# A minibinder at the edge of a leucine-rich repeat protein

The covered surface of the target, a leucine-rich repeat protein from *Escherichia coli*, comprises a face of neighbouring β-strands, the exposed strand at their edge and the loop leading into it. A 76-residue minibinder lays its first helix across the face and pairs its second strand with the edge.

Target sequence: MLPTSQLRPSGTFYSNSAETSAGIKSEITPTQIEEARAIGRLYIKDCDIEYLPQLPNEITSVTIENCNNLTTLTGLPVNTQNLSVINCEKLQITDIPSTVKIYILN

Starting binder: SSESDFELRFELIEFLEGFPDEDIENMSEEEKEELFREYERRIREFFRRRGKKIRDLFIRLIDNHLWIRIDLAEDD

Modelled complex:
């Protein structure tokens, strides 16, 4: 079962990315990807990636926040059911799996 | 402030993912309209309770994808 470090931040959990108030991240680490695989959820925040890395198919919920260099969702897991996009000004939401529900917050 | 906005985001993600939307493709047009009105009501209440104003809210079914777009007004 999931480590307690991810439980109950505002009633749900997200990928255990080591987000600090000070940093913009340049990648999604293998540790973060494995944690997302285990819980089925990936939360990418404040990251300057231009493309999604290879992502496991166990992920069904993806949240992308403040990733201003990301322009495409190529690589979104094929079993994604929920996609939340928060303040991603360049991101084009195209070429996504057929059953994805899309939530956009600006 | 940025800390309160951070907490809002986690609450919002859980809230939106809890919306029942299975079998929307199989709903009558009347059922879809009622569902979307209920989604809108819940979303507007969510933000009202938290002191946030919505600038624009759009709920559409496009190519079998449910799209919910929420544009918040800037804080004063």
């Amino acid at each position: 079962m999931l480590p307690t470090s991810q439980l109950r931040p505002s009633g749900t959990f997200y990928s255990n990315s080591a987000e600090t108030s000070a940093g913009i991240k340049s990648e999604i680490t293998p540790t973060q990807i494995e944690e997302a695989r285990a819980i089925g959820r990936l939360y990418i925040k404040d990251c300057d990636i231009e493309y999604l890395p290879q992502l496991p198919n166990e992920i069904t919920s993806v949240t992308i926040e403040n990733c201003n260099n990301l322009t495409t969702l190529t690589g979104l897991p094929v079993n994604t059911q929920n996609l939340s996009v928060i303040n991603c000004e360049k991101l084009q939401i195209t070429d996504i799996p057929s059953t994805v529900k899309i939530y956009i917050l600006n | 402030s940025s800390e309160s906005d951070f907490e809002l985001r986690f609450e919002l993600i859980e809230f939106l993912e809890g919306f029942p939307d299975e079998d929307i493709e199989n709903m009558s047009e009347e059922e879809k309209e009622e569902l979307f009105r209920e989604y809108e009501r819940r979303i507007r209440e969510f933000f009202r309770r938290r002191g946030k104003k919505i600038r624009d809210l759009f709920i559409r079914l496009i190519d079998n994808h449910l799209w919910i777009r929420i544009d918040l007004a800037e804080d004063d």

Every structure and every effect on binding described here comes from computation rather than experiment. All substitutions are in the binder, and each mutant is compared with the baseline, the best design so far.

## 1. D21S

Loop residue D21 lies against target K101 and forms a salt bridge with it. With serine, the modelled interface deteriorates. S21 keeps no steady contact, probably because it is too small to engage the lysine.

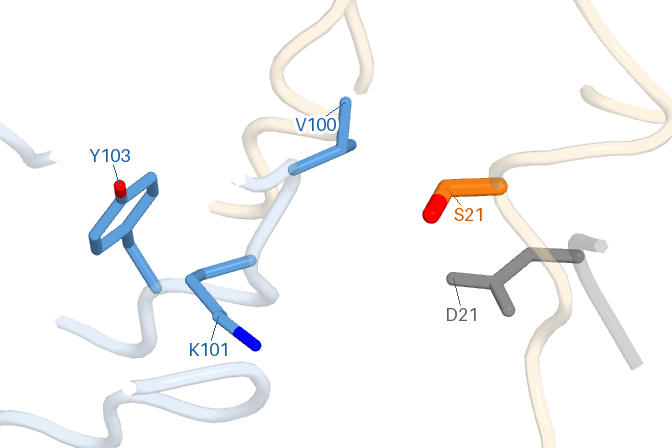
D21S near target V100, K101 and Y103, with the old side chain gray, the new one orange and target residues blue. Here and below, any dashes link polar atoms that lie close in one sampled model; only those that persist from model to model count as bonds in the text.

## 2. E17S

In the first helix, E17 forms a salt bridge with target R41, hydrogen-bonds to S61 and touches N82. The modelled interface deteriorates sharply. S17 only grazes N82, apparently lacking the reach and charge to replace glutamate.

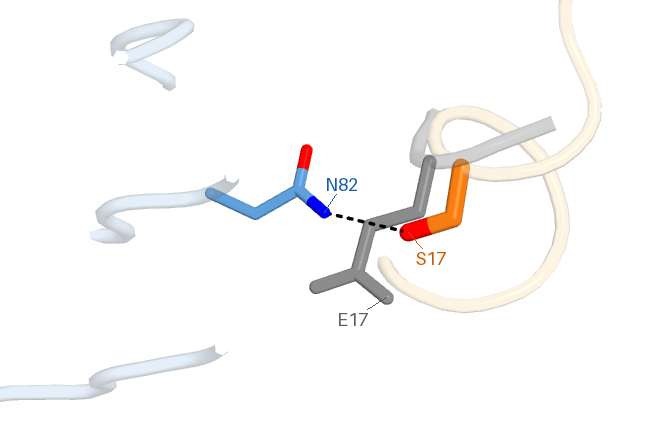
E17S near target N82, with the old binder laid onto the new pose.

## 3. I70P

I70, in the second strand, makes backbone hydrogen bonds with target I104 and N106 and rests against L105. Proline brings a severe deterioration of the modelled interface, with no reliable placement of the binder. Having no backbone NH, it probably interrupts the strand pairing.

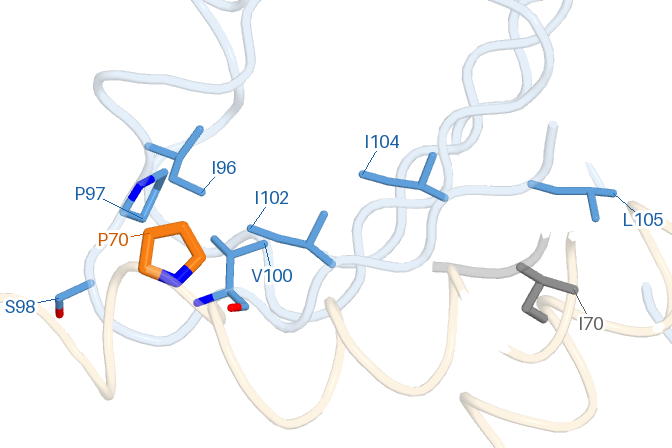
I70P laid onto the baseline pose, near target I102, I104 and L105.

## 4. D21T

Threonine replaces the aspartate paired with target K101. The modelled interface improves, and this mutant becomes the baseline. T21 touches K101 without a salt bridge. Its methyl group, which serine lacks, may suit the hydrocarbon stem of the lysine.

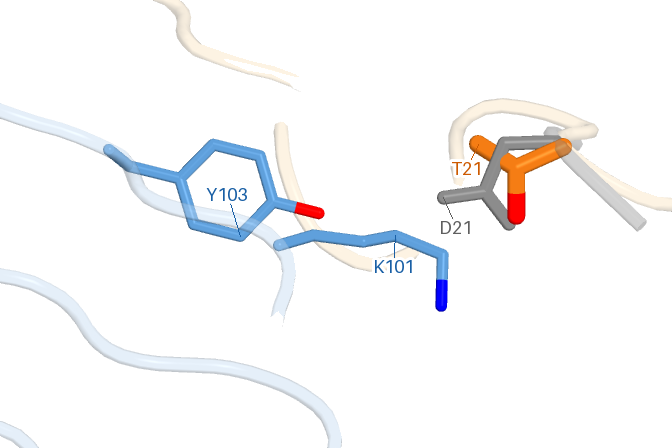
D21T near target K101 and Y103.

## 5. H65N

H65, in the second strand, touches target I96, S98, V100 and I102 and hydrogen-bonds to the V100 backbone. With asparagine the modelled interface improves, so H65N joins D21T in the baseline. N65 still touches S98 and I102 and bonds to the backbone of P97, S98 and V100. A compact amide seems to match this loop's exposed peptide groups better than a ring does.

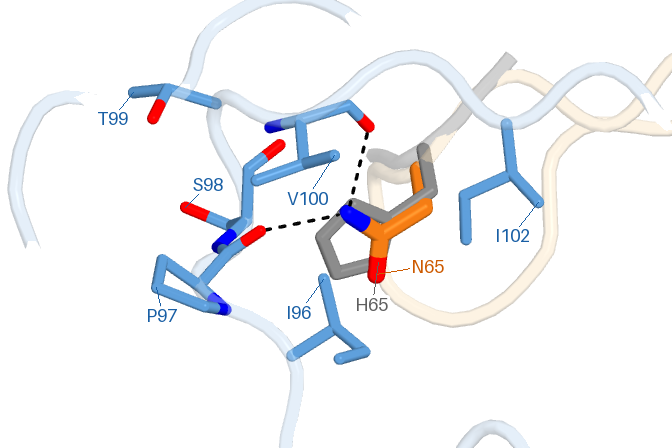
H65N near the target loop from I96 to V100, and I102.

## 6. L12Y/E17P/F47N

L12 in the first helix touches target L105, F47 in the second helix brushes it, and E17 engages R41, S61 and N82. The modelled interface deteriorates greatly, and the binder's position becomes uncertain. Proline removes the carboxylate and may distort the helix, although the three effects cannot be separated.

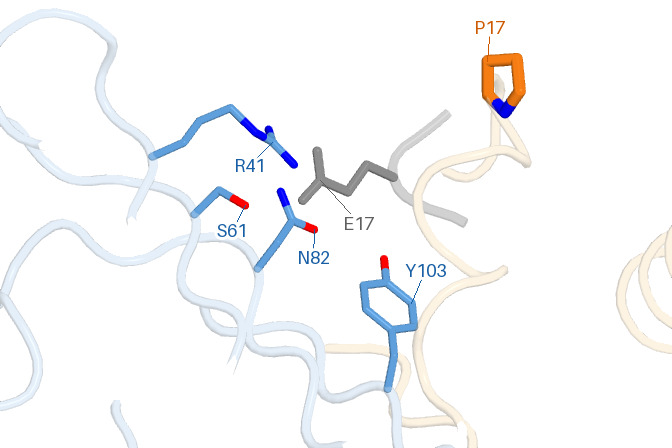
E17P laid onto the baseline pose, near target R41, S61, N82 and Y103.

## 7. E17H

Histidine replaces the glutamate that meets target R41, S61 and N82. A large deterioration of the modelled interface follows. H17 touches N82 and Y103 and hydrogen-bonds to S84, while binder E14 takes up a salt bridge with R41. These contacts apparently cannot replace a carboxylate held between R41 and S61.

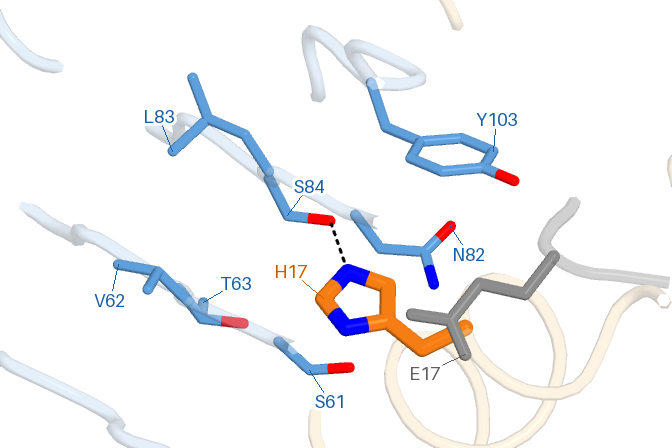
E17H near target S61, N82, S84 and Y103.

## 8. L16I

L16, in the first helix, lies against target Y103 and hydrogen-bonds to it through its own backbone. The modelled interface deteriorates. I16 retains the contact but loses the bond. The cause may be shape, since a side chain branched at its β-carbon sits less comfortably in a helix.

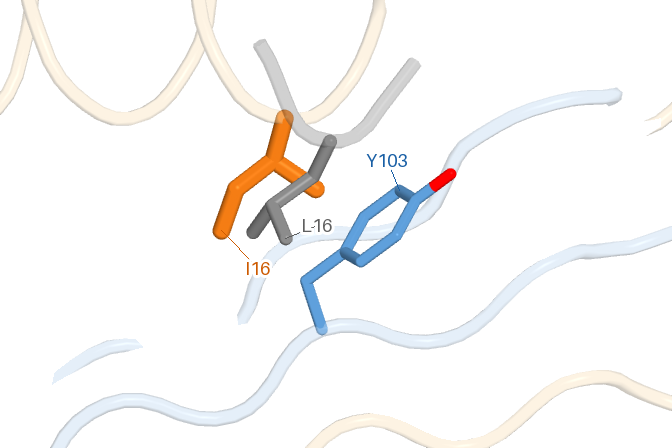
L16I near target Y103.

## 9. N64G

Loop residue N64 only brushes target S98. The modelled interface is essentially unchanged, and the baseline stays. G64 grazes S98 too, suggesting that the side chain contributes little.

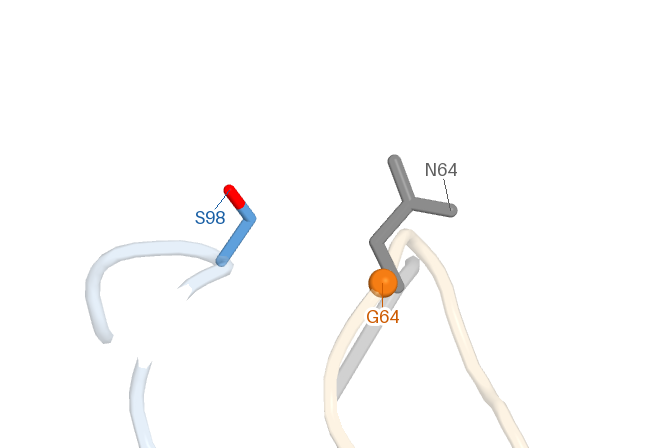
N64G near target S98.

## 10. E7R/L16V/L72V

In the first helix, E7 touches target R8 and L16 engages Y103. In the second strand, L72 touches target L105 and pairs with the N106 backbone. The modelled interface deteriorates markedly. R7 has no steady contact, V16 keeps both interactions with Y103, and V72 keeps only the backbone bond. Repulsion from target R8 and β-branching at binder position 16 are possible causes, neither isolated here.

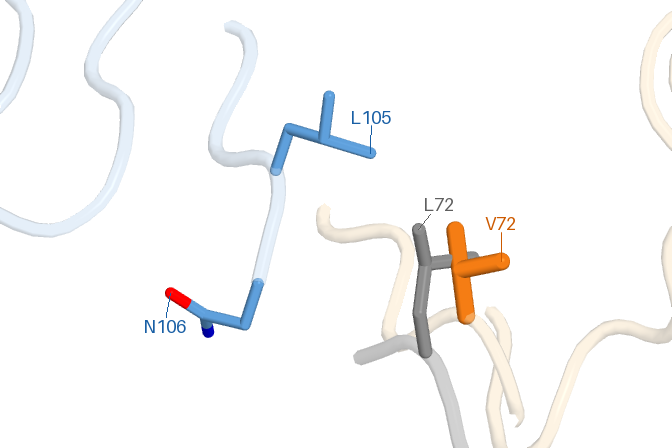
L72V near target L105 and N106.

## 11. I13K

I13, in the first helix, rests against target T63 and S84. With lysine, the modelled interface deteriorates severely and no dependable binding arrangement emerges. Burying a charge against these small, neutral residues is probably costly.

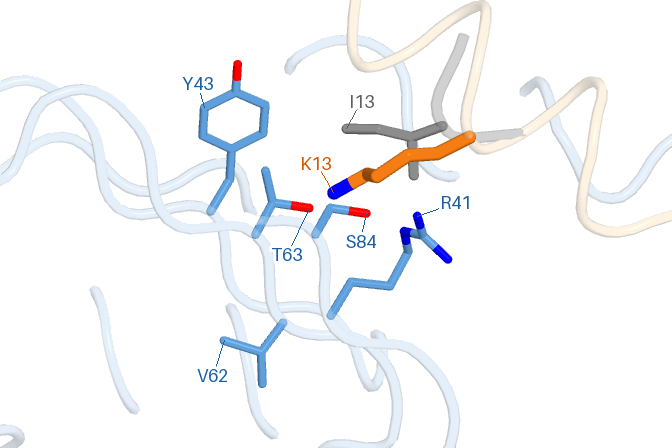
I13K laid onto the baseline pose, near target R41, Y43, T63 and S84.

## 12. T21Y

Tyrosine replaces the threonine lying against target K101. The modelled interface deteriorates. Y21 still touches K101, so the contacts offer no explanation, though a compact side chain may suit this loop better.

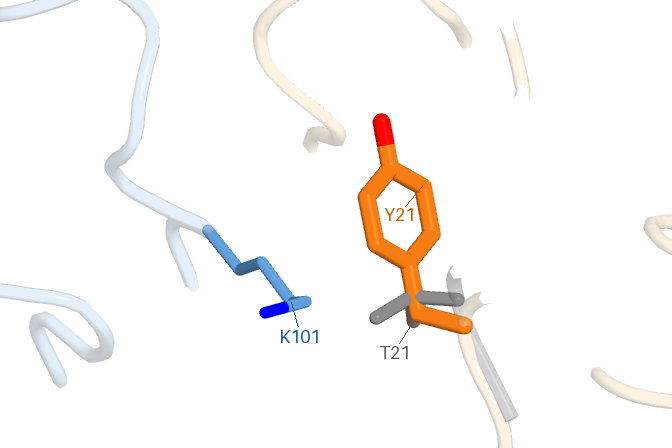
T21Y near target K101.

## 13. R9K/L61Y/L72A

R9, in the first helix, forms a salt bridge with target E65 and touches I86. L61, in the first strand, has no steady target contact, while L72 touches target L105 and pairs with N106. The modelled interface improves, and all three substitutions enter the baseline.

K9 preserves both interactions and also lies against E65. Y61 remains without a steady partner, and A72 keeps only the backbone bond. Binder I13 now reaches target L105, while binder L16 loses its hydrogen bond to Y103, which therefore appears dispensable. The helix may settle more favorably, but no single substitution can be credited.

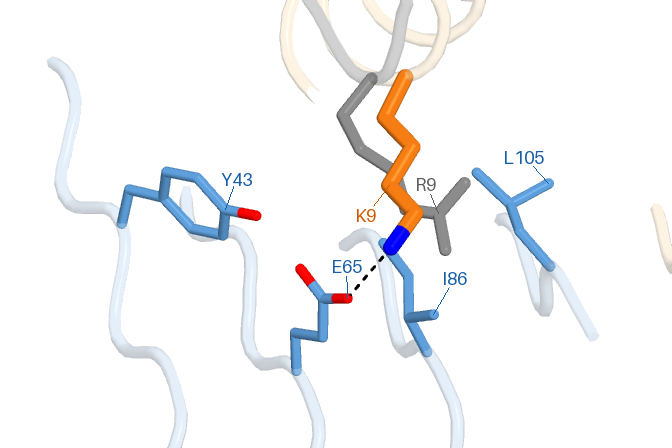
R9K near target Y43, E65, I86 and L105.

## 14. E17H/I68V/I70F

E17 engages target R41, S61 and N82. In the second strand, I68 pairs with target I102 and I104 and touches Y103, while I70 pairs with I104 and N106 and touches L105. The modelled interface deteriorates steeply, leaving the binding mode unresolved. E17H was damaging alone and could account for this, so the strand substitutions cannot be judged.

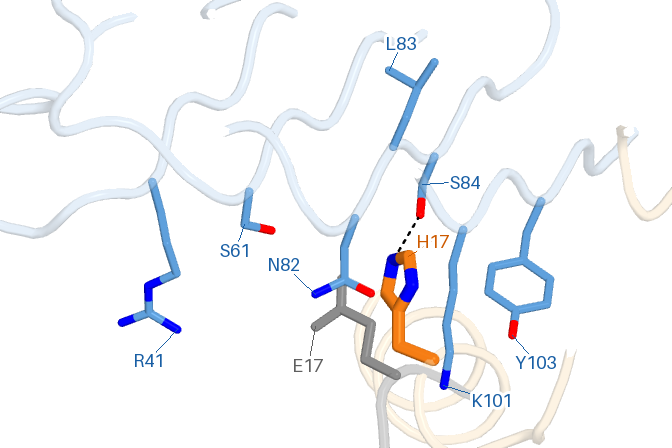
E17H near target R41, S61, N82 and Y103.

## 15. W67I

W67, in the second strand, covers target I93, I102 and I104. Isoleucine causes a large deterioration of the modelled interface. I67 reaches only I102, and binder L16 regains its bond to Y103 without rescuing the mutant. The broad indole ring is probably what spans this hydrophobic patch.

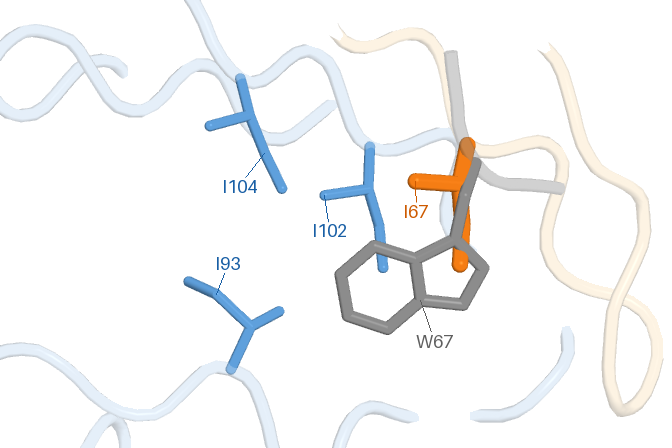
W67I near target I93, I102 and I104.

## 16. N64S/R69F/D71N

N64 grazes target S98. In the second strand, R69 lies against target I104 and D71 hydrogen-bonds to N106. The modelled interface deteriorates greatly, and the binder cannot be placed with confidence. Since position 64 tolerated glycine, suspicion falls on the two strand substitutions, each of which removes a charge, but neither is tested alone.

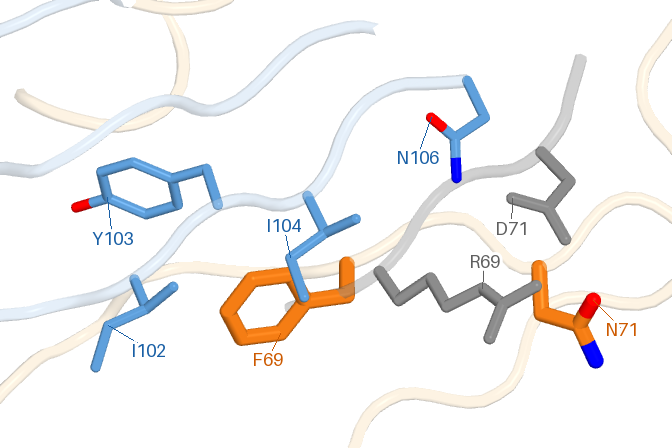
R69F/D71N laid onto the baseline pose, near target I102, Y103, I104 and N106.

## 17. L16R

Arginine replaces the leucine resting against target Y103. The modelled interface deteriorates sharply. R16 touches Y103 and N82 and hydrogen-bonds to S84, but the binder shifts: its I13 loses target S84 and L105, and its E17 loses N82. The long, charged side chain seems to gain contacts by displacing its neighbours.

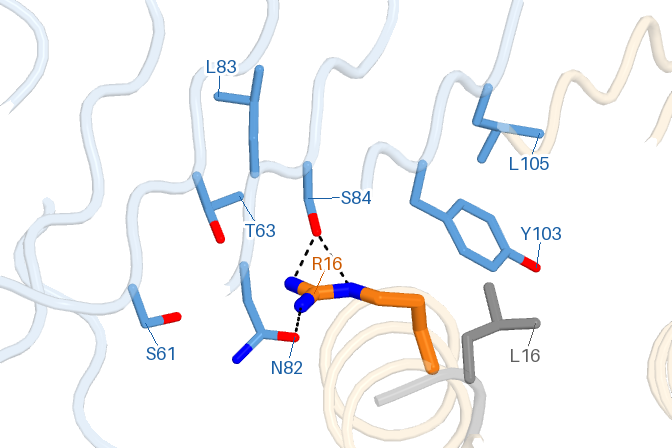
L16R near target N82, S84, Y103 and L105.

## 18. E74P

E74, in the binder's tail, has no steady target contact. The modelled interface holds about level, and the baseline is retained. P74 also lacks a partner and lies beyond the paired strand, which probably explains the tolerance.

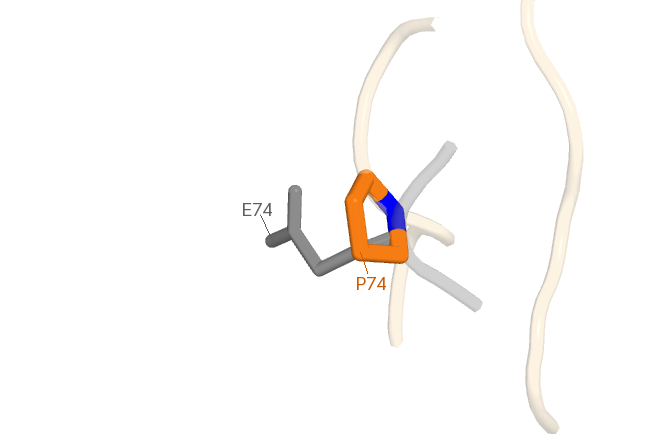
E74P, with no target residue close enough to be drawn.

## What the target asks of a binder

The best design is mutant 13, carrying R9K/D21T/L61Y/H65N/L72A. Its interface is predicted with confidence and is far better than the starting one.

Final binder: SSESDFELKFELIEFLEGFPTEDIENMSEEEKEELFREYERRIREFFRRRGKKIRDLFIRYIDNNLWIRIDAAEDD

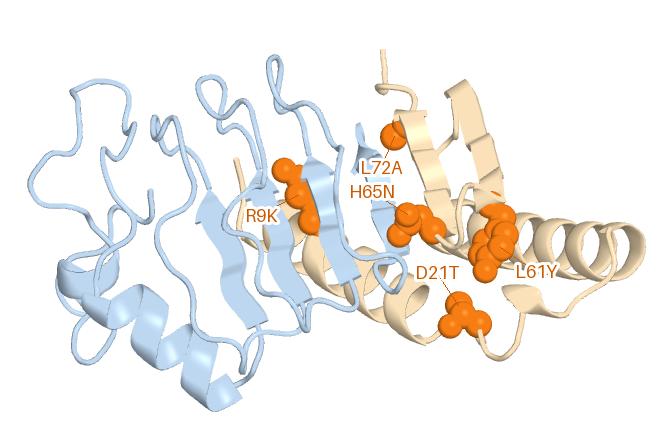
The final complex, with the target pale blue, the binder pale orange and side chains that differ from the start as orange spheres.

The predictions favor a binder strand whose residues 66, 68, 70 and 72 pair with the backbone of target I102, I104 and N106. Along it, they favor a broad aromatic at 67 over the target's isoleucines and a small amide at 65 for its loop backbone. Binder R69 and D71 are best retained, on weaker evidence.

In the helix, the preferred residues are glutamate at 17 for target R41 and S61, a hydrophobic side chain at 13, and leucine at 16 against target Y103. A positive charge at 9 pairs with target E65 in both the starting and final designs. At loop position 21, threonine is the best partner tried for target K101, while positions 64 and 74 appear permissive.

The predictions argue against proline in the paired strand, positive charges at 13 or 16, shrinking W67, and trading the carboxylate at 17 for other contacts.